Side-chain edits in an antibody Fv modelled against an XRE family regulator

The site on this XRE family transcriptional regulator from Alphaproteobacteria poses a problem of mixed chemistry. Its helices and an adjoining loop place acidic and basic side chains among small and hydrophobic ones, so a binder must cover nonpolar surface while accommodating polar groups that would otherwise face water. All structures and effects on binding described here were computed from predicted complexes, and none was measured.

Target: MSDFLDHGRELGEFEAVAVKETLAGQIAEAMKAQNISRRCLAERMKTSRSQISRLLDPKDGNVTIATLQRAARMVGRTLRVELV

Starting Fv: VH: QVQLTESGPGLVAPSQSLSITCTVSGFSLTDYWVHWVRQPPGKGLEWLVVIGPRGSTAYNSALKSRLSISKDNSKSQVFLKMNSLQTDDTAMYYCARLTYDTYWGQGTTLTVSS VL: DIELTQSPATLSVTPGDSVSLSCRASQSIFLWFHWYQQKSHESPRLLIKYADELDSGIPSRFSGSGSGTDFTLSINSVETEDFGMYFCQQSFGPKYTFGGGTKLEIK

The two are predicted to dock like this:
């Protein structure tokens, strides 16, 4: 499901991190505003709190845009990606 | 267990170059960013440089002309080089994994002195 | 590079006092903000991650707040082991920064 990133050219390492940082930051701020804990998000996503921690730290390993999009949906947000 | 260990020359003359190695265990350099941070005696922490899983690098702008970083994934080693050392480069040098679970090396002291 | 400005530079208190330390970023860093404690001859120790989450094993008398540009570390009822240096750190983007530090010392 990450086909749109594979069809053009592979994102640079910093570009990929920048996108993930922005999404993860917005998700974390939405969680804070809605009083949603990392444990609660883990339950909604059927994963561990430790995996939510990795998701919300885009420099901690390979997290996909698809996973961040799913997390965004769990806090009532929609991913929008723009090419410039 | 995650560990980072710095090794370096200890004492270096002014105008020479520093070469420090960070050896990591408990994680792969292909999965995590590794940072270098220094601390002069009695002073604060100064971030120097980072190297990423795929080898991308970013440098402290004030020091960029004198720094380089590289790594050998198969040896689990990260290498810091700094040229044109002066006495104010005297500091404790740390490598660190600065992620959700944060790990610091114990540090290695560099003294730049005649 | 993103600058972090800590205030005050020194806080002199008696054990049992409650204190707050401030850190301000030169631009918004969302919640990519952390607090460290450092005692003499030790590596820095992470206290608070992502502005308000205590790291594992950190006593509940520590708390963090803020987002965007203004961040606060609070210590409720300072204990003798809390004296030392406190640094803020940002992790927004590829280049990290530390604040200049606040020394918490016994009055």
């Amino acid at each position: 499901m990450s086909d749109f990133l594979d069809h053009g050219r592979e994102l640079g390492e910093f570009e990929a991190v920048a996108v993930k940082e922005t999404l993860a930051g917005q998700i974390a701020e939405a969680m804070k505003a809605q009083n949603i804990s990392r444990r609660c998000l883990a339950e909604r996503m059927k994963t561990s709190r430790s995996q939510i921690s990795r998701l919300l730290d885009p420099k901690d390993g390979n997290v996909t845009i698809a996973t961040l999009q799913r997390a965004a949906r769990m806090v009532g947000r929609t991913l929008r990606v723009e090419l410039v | 267990q995650v560990q980072l260990t710095e090794s370096g020359p200890g004492l270096v003359a002014p105008s020479q170059s520093l070469s420090i190695t960070c050896t990591v265990s408990g994680f792969s350099l292909t999965d995590y960013w590794v940072h270098w941070v220094r601390q002069p005696p009695g002073k604060g922490l100064e971030w120097l440089v980072v190297i990423g899983p795929r080898g991308s690098t970013a440098y402290n702008s004030a020091l960029k002309s004198r720094l380089s970083i590289s790594k050998d994934n198969s040896k689990s080693q990260v290498f810091l080089k700094m040229n044109s050392l002066q006495t104010d480069d005297t500091a404790m040098y740390y490598c660190a994994r600065l992620t959700y679970d944060t790990y610091w090396g114990q540090g290695t002291t560099l003294t730049v002195s005649s | 590079d993103i600058e972090l400005t800590q205030s005050p530079a020194t806080l002199s208190v008696t054990p049992g006092d409650s204190v707050s330390l401030s850190c301000r970023a030169s631009q918004s860093i969302f919640l990519w903000f952390h607090w460290y404690q450092q005692k003499s001859h030790e590596s820095p120790r992470l206290l608070i991650k992502y502005a308000d989450e205590l790291d594992s094993g950190i006593p509940s008398r520590f708390s963090g707040s803020g987002s965007g540009t203004d961040f606060t570390l609070s210590i409720n009822s300072v204990e003798t082991e809390d004296f030392g240096m406190y640094f803020c750190q940002q992790s927004f983007g590829p280049k990290y920064t530390f604040g200049g530090g606040t020394k918490l010392e016994i009055k």

Binder residues carry the prefix H: (heavy chain) or L: (light chain), and target residues carry none. Numbering is sequential along each chain. Each mutant was made from, and compared with, the best design so far.

1. H:G52S, in CDR-H2, was predicted to be advantageous. The glycine had only grazed E13, whereas serine hydrogen-bonded to it, a small hydroxyl plausibly suiting this acidic helix residue. Backbone hydrogen bonds from H:R54 and H:S56 to E13 were lost, while L:W32 and L:F92 gained contacts with E21, so the benefit may not have been purely local. The edit was carried forward.

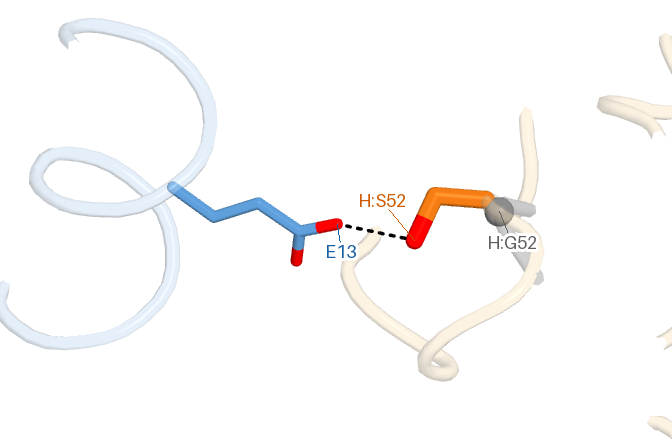
H:G52S beside E13, with the old binder laid onto the new pose and, as in all close-ups, the old side chain gray, the new one orange and target residues blue. These views use one predicted model apiece and draw its polar contacts as dashes; only those that persist from model to model count as bonds in the text.

2. L:F30P, in CDR-L1, was predicted to be tolerated, leaving the design about level. Phenylalanine had lain against T22, G25 and E29, while proline made only a glancing contact with G25. Two hydrogen bonds elsewhere disappeared, and L:L31 reached L56. The ring therefore seemed dispensable, but the edit offered no gain and was not kept.

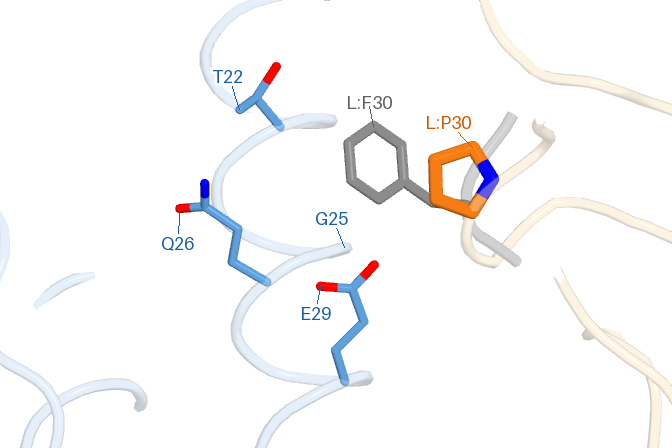
L:F30P with T22, G25, Q26 and E29.

3. For H:T57A, in CDR-H2, the prediction was again a tolerated edit with little net change. Alanine gave up the threonine's hydrogen bond to E10 and merely brushed E10 and F14. That bond apparently contributed little, perhaps because water could replace it. Threonine was retained.

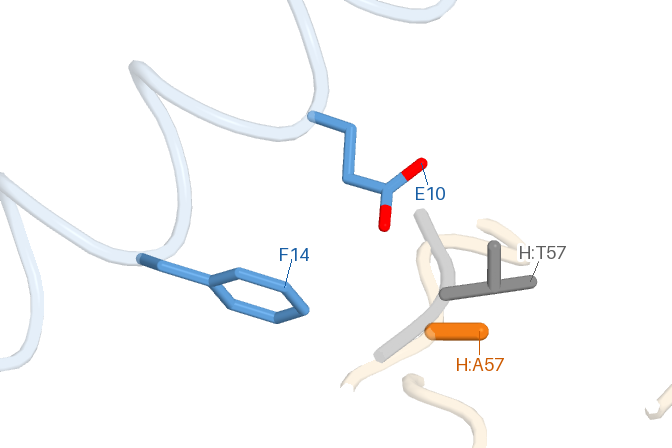
H:T57A with E10 and F14.

4. Together, L:F92Y and L:G93F in CDR-L3 were predicted to be damaging. Tyrosine loosened the contact that L:F92 had made with E21. The backbone of L:G93 had hydrogen-bonded to both E21 and K59; phenylalanine kept only the E21 bond, although it touched F14, V17, A18 and K59. The added hydrophobic contact may not have repaid these losses, but neither edit was tested alone. Both were dropped.

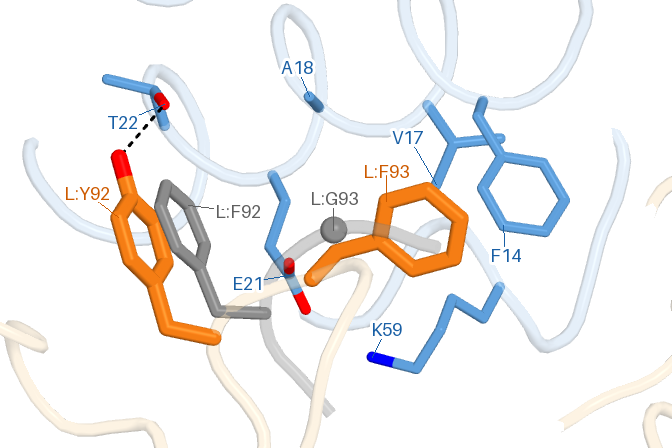
L:F92Y and L:G93F with F14, V17, A18, E21, T22 and K59.

5. Combining L:D52E in CDR-L2 with L:G93K in CDR-L3 was predicted to be severely damaging. L:D52 had formed a salt bridge with K32, and L:G93 its two backbone hydrogen bonds. The mutant could not be placed reliably on the target, so its contacts were unknown. A lysine beside K59 might bring both crowding and repulsion, though the longer acid could also have contributed. Neither edit was kept.

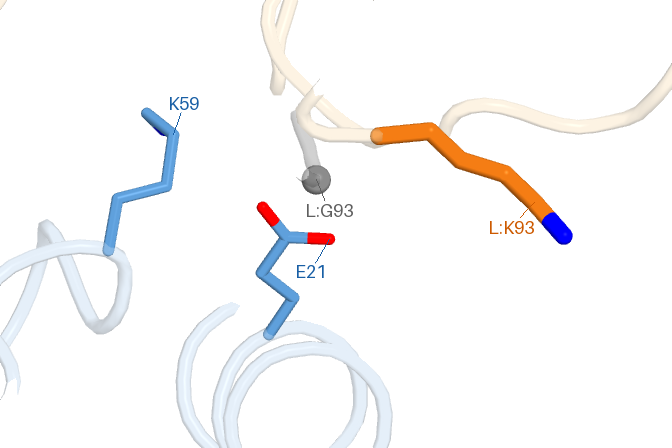
L:G93K with E21 and K59.

6. H:Y100T in CDR-H3, paired with L:F30A in CDR-L1, was also predicted to be highly damaging, and no dependable complex emerged. H:Y100 had rested against S53 and hydrogen-bonded to it, with its backbone bonded to D57, while L:F30 had covered T22, G25 and E29. Since mutant 2 had tolerated losing the light-chain ring, the tyrosine was the likelier cause, although alanine need not behave like proline. The pair was discarded.

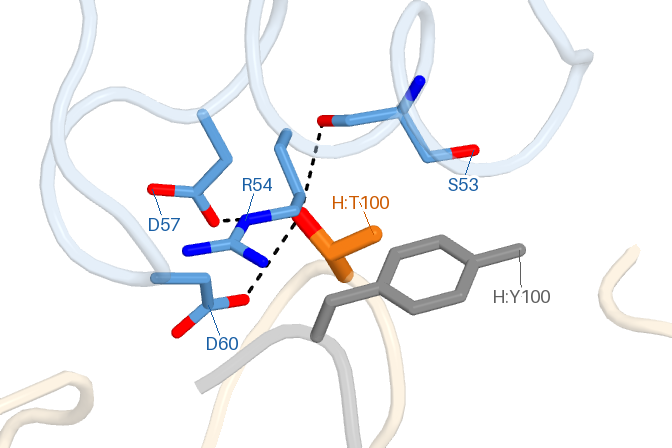
H:Y100T with S53, R54, D57 and D60.

7. L:F33L in CDR-L1 and L:Y50Q in CDR-L2 were jointly predicted to be advantageous. Neither residue at L:33 made lasting contact with the target. L:Y50 had touched and hydrogen-bonded to D57; glutamine instead lay against S53, bonded to its backbone, and used its own backbone to bond to R38. L:E53 gained contacts with R49 and S53, and H:Y100 reached R54, while L:W32 lost E21. A slimmer polar side chain may have let CDR-L2 settle against this basic patch, but an indirect effect of the leucine could not be excluded. Both edits were carried forward.

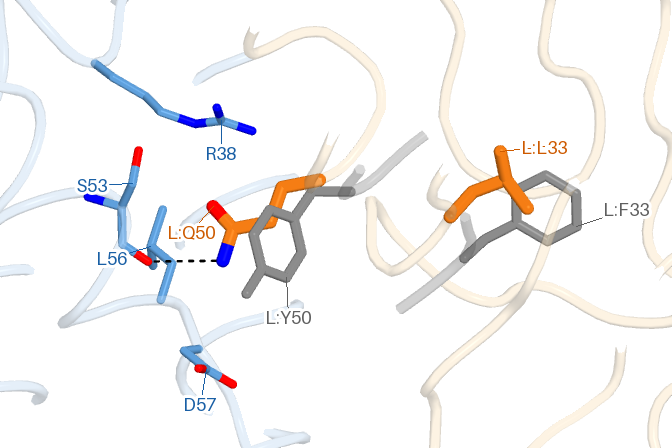
L:Y50Q and L:F33L with R38, S53, L56 and D57.

8. A damaging effect was predicted for L:L31Y in CDR-L1. Leucine had contacted A28; tyrosine preserved this, reached L56 and hydrogen-bonded to the L56 backbone. Other contacts also appeared, although L:E53 no longer lay against R49. The contacts did not readily explain the decline, and leucine stayed.

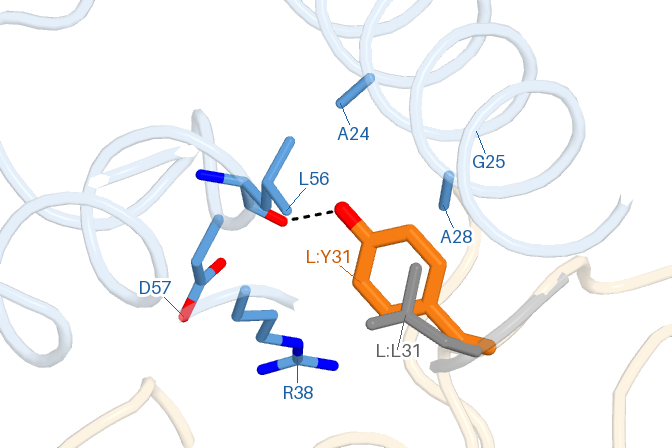
L:L31Y with A24, G25, A28, R38, L56 and D57.

9. L:L31Y combined with L:D52N in CDR-L2 was likewise predicted to be damaging. Tyrosine extended the leucine's A28 contact to A24 and L56, again bonding to the L56 backbone. L:D52 had by now been salt-bridged to R38, and the neutral asparagine found no stable partner. Because the tyrosine was unfavorable alone, the cost of removing the charge remained unclear. Neither edit was adopted.

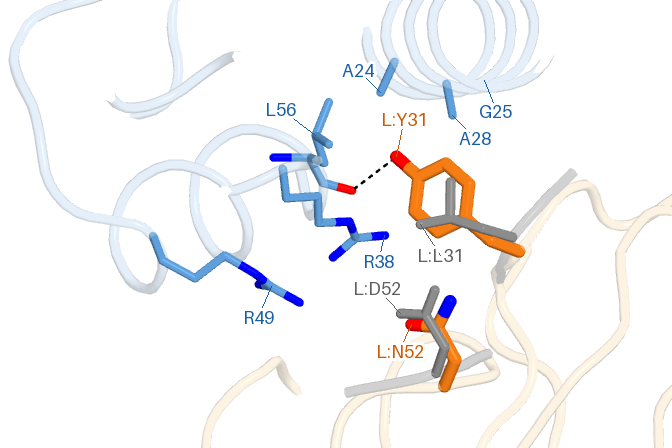
L:L31Y and L:D52N with A24, G25, A28, R38, R49 and L56.

10. The single edit L:W32Y, in CDR-L1, was predicted to be advantageous. Tryptophan had touched A24, L56 and P58. Tyrosine sat against E21 and P58 and hydrogen-bonded to the backbones of both E21 and L56. In addition, L:L31 reached L56 and L:Q50 gained a further bond to R38. A smaller ring bearing a hydroxyl probably suited this space by satisfying backbone groups while still covering nonpolar surface. This mutant became the best design so far.

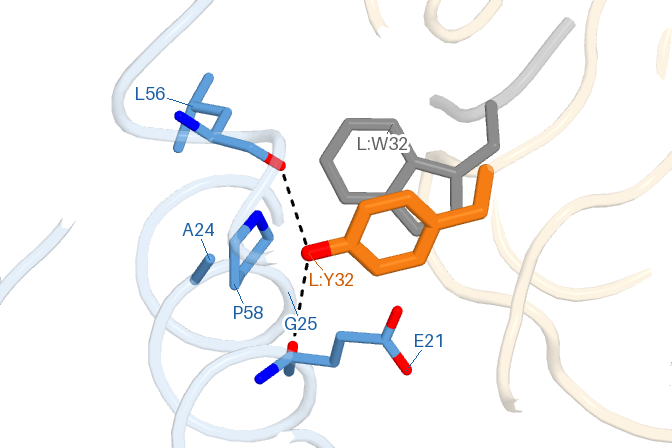
L:W32Y with E21, A24, G25, L56 and P58.

11. H:S52G and L:Q50Y, which restored the starting residues in CDR-H2 and CDR-L2, were predicted to be strongly damaging. The serine's hydrogen bond to E13 vanished, although neighboring backbone bonds to E13 returned. Tyrosine regained D57 and kept the backbone bond to R38, but lost the glutamine's bonds to R38 and the S53 backbone. This supported the value of serine and glutamine as a pair without apportioning it, and both were retained.

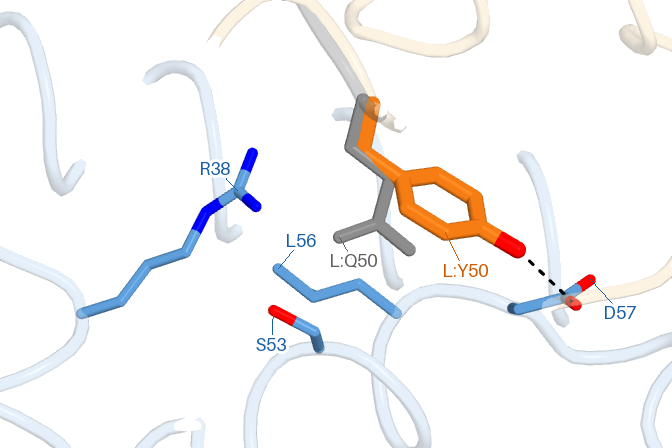
L:Q50Y with R38, S53, L56 and D57.

12. On its own, L:L31D in CDR-L1 was predicted to be severely damaging. Leucine had fitted against A28 and L56, and with aspartate no trustworthy binding arrangement was found. A carboxylate would presumably shed water at these nonpolar residues with little in return. As tyrosine had also fared worse, the position seemed to favor a medium-sized aliphatic group, and leucine was kept.

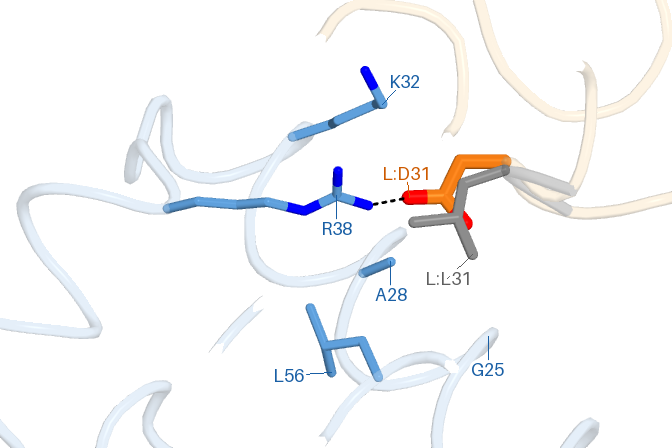
L:L31D with G25, A28, K32, R38 and L56.

13. The prediction for H:T99V in CDR-H3 with L:G93D in CDR-L3 was that the pair was highly damaging. H:T99 had only skimmed D57 and K59, whereas L:G93 had supplied backbone bonds to E21 and K59. The mutant's placement was too uncertain to interpret. Every replacement of this glycine had now accompanied a decline, suggesting a need for its small size or flexibility, although a second edit was always present. The pair was set aside.

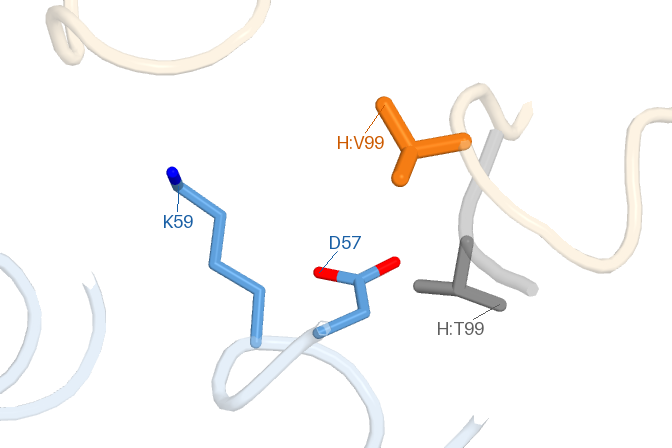
H:T99V with D57 and K59.

14. H:Y100F and H:D101L, both in CDR-H3, were predicted to be tolerated, with no clear change. Phenylalanine kept the contacts with S53 and R54 and the backbone bond to D57, though it no longer lay against D57. Leucine scarcely reached R54, with which H:D101 had formed a salt bridge. Neither the hydroxyl nor that bridge appeared essential, unless the edits offset each other. The best design so far stood.

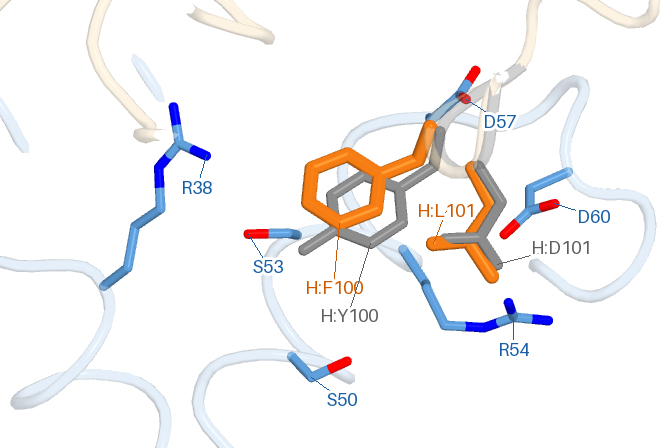
H:Y100F and H:D101L with R38, S50, S53, R54, D57 and D60.

15. L:Y32K, in CDR-L1, was predicted to be severely damaging. Lysine formed salt bridges with E21 and D57 and kept the bond to the L56 backbone, but lost the tyrosine's contact with P58 and its bond to the E21 backbone. L:L31, L:Q50 and L:G93 each lost an interaction too. The new ion pairs apparently could not replace a ring that filled the space and supported its neighbors. Tyrosine was retained.

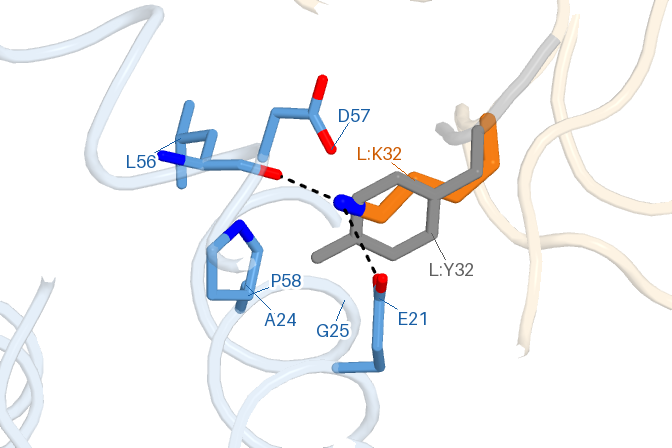
L:Y32K with E21, A24, G25, L56, D57 and P58.

The best design overall was mutant 10, carrying H:G52S, L:W32Y, L:F33L and L:Y50Q. It was predicted to be far better than the starting Fv, and its interface was modelled with confidence.

Final Fv: VH: QVQLTESGPGLVAPSQSLSITCTVSGFSLTDYWVHWVRQPPGKGLEWLVVISPRGSTAYNSALKSRLSISKDNSKSQVFLKMNSLQTDDTAMYYCARLTYDTYWGQGTTLTVSS VL: DIELTQSPATLSVTPGDSVSLSCRASQSIFLYLHWYQQKSHESPRLLIKQADELDSGIPSRFSGSGSGTDFTLSINSVETEDFGMYFCQQSFGPKYTFGGGTKLEIK

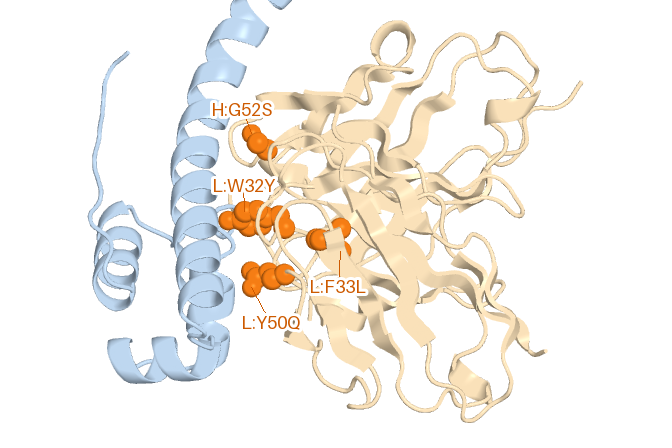
The final complex, with the target pale blue, the binder pale orange and side chains that differ from the start as orange spheres.

The predictions favored tyrosine at L:32, spanning the backbones of E21 and L56, leucine at L:31 against A28 and L56, and serine at H:52 to hydrogen-bond with E13. With less certainty, since these edits came in pairs, they favored glutamine at L:50 beside R38 and S53, an aromatic ring at H:100 over S53 and R54, and glycine at L:93 between E21 and K59. In the final model, H:W33 and L:P94 also covered F14, and L:D52 and L:E53 met the basic patch of R38 and R49, while L:30, H:57 and H:101 seemed more permissive. The predictions argued against aspartate or tyrosine at L:31, lysine at L:32 and, tentatively, any side chain at L:93. Extra contacts and salt bridges did not by themselves improve predicted binding.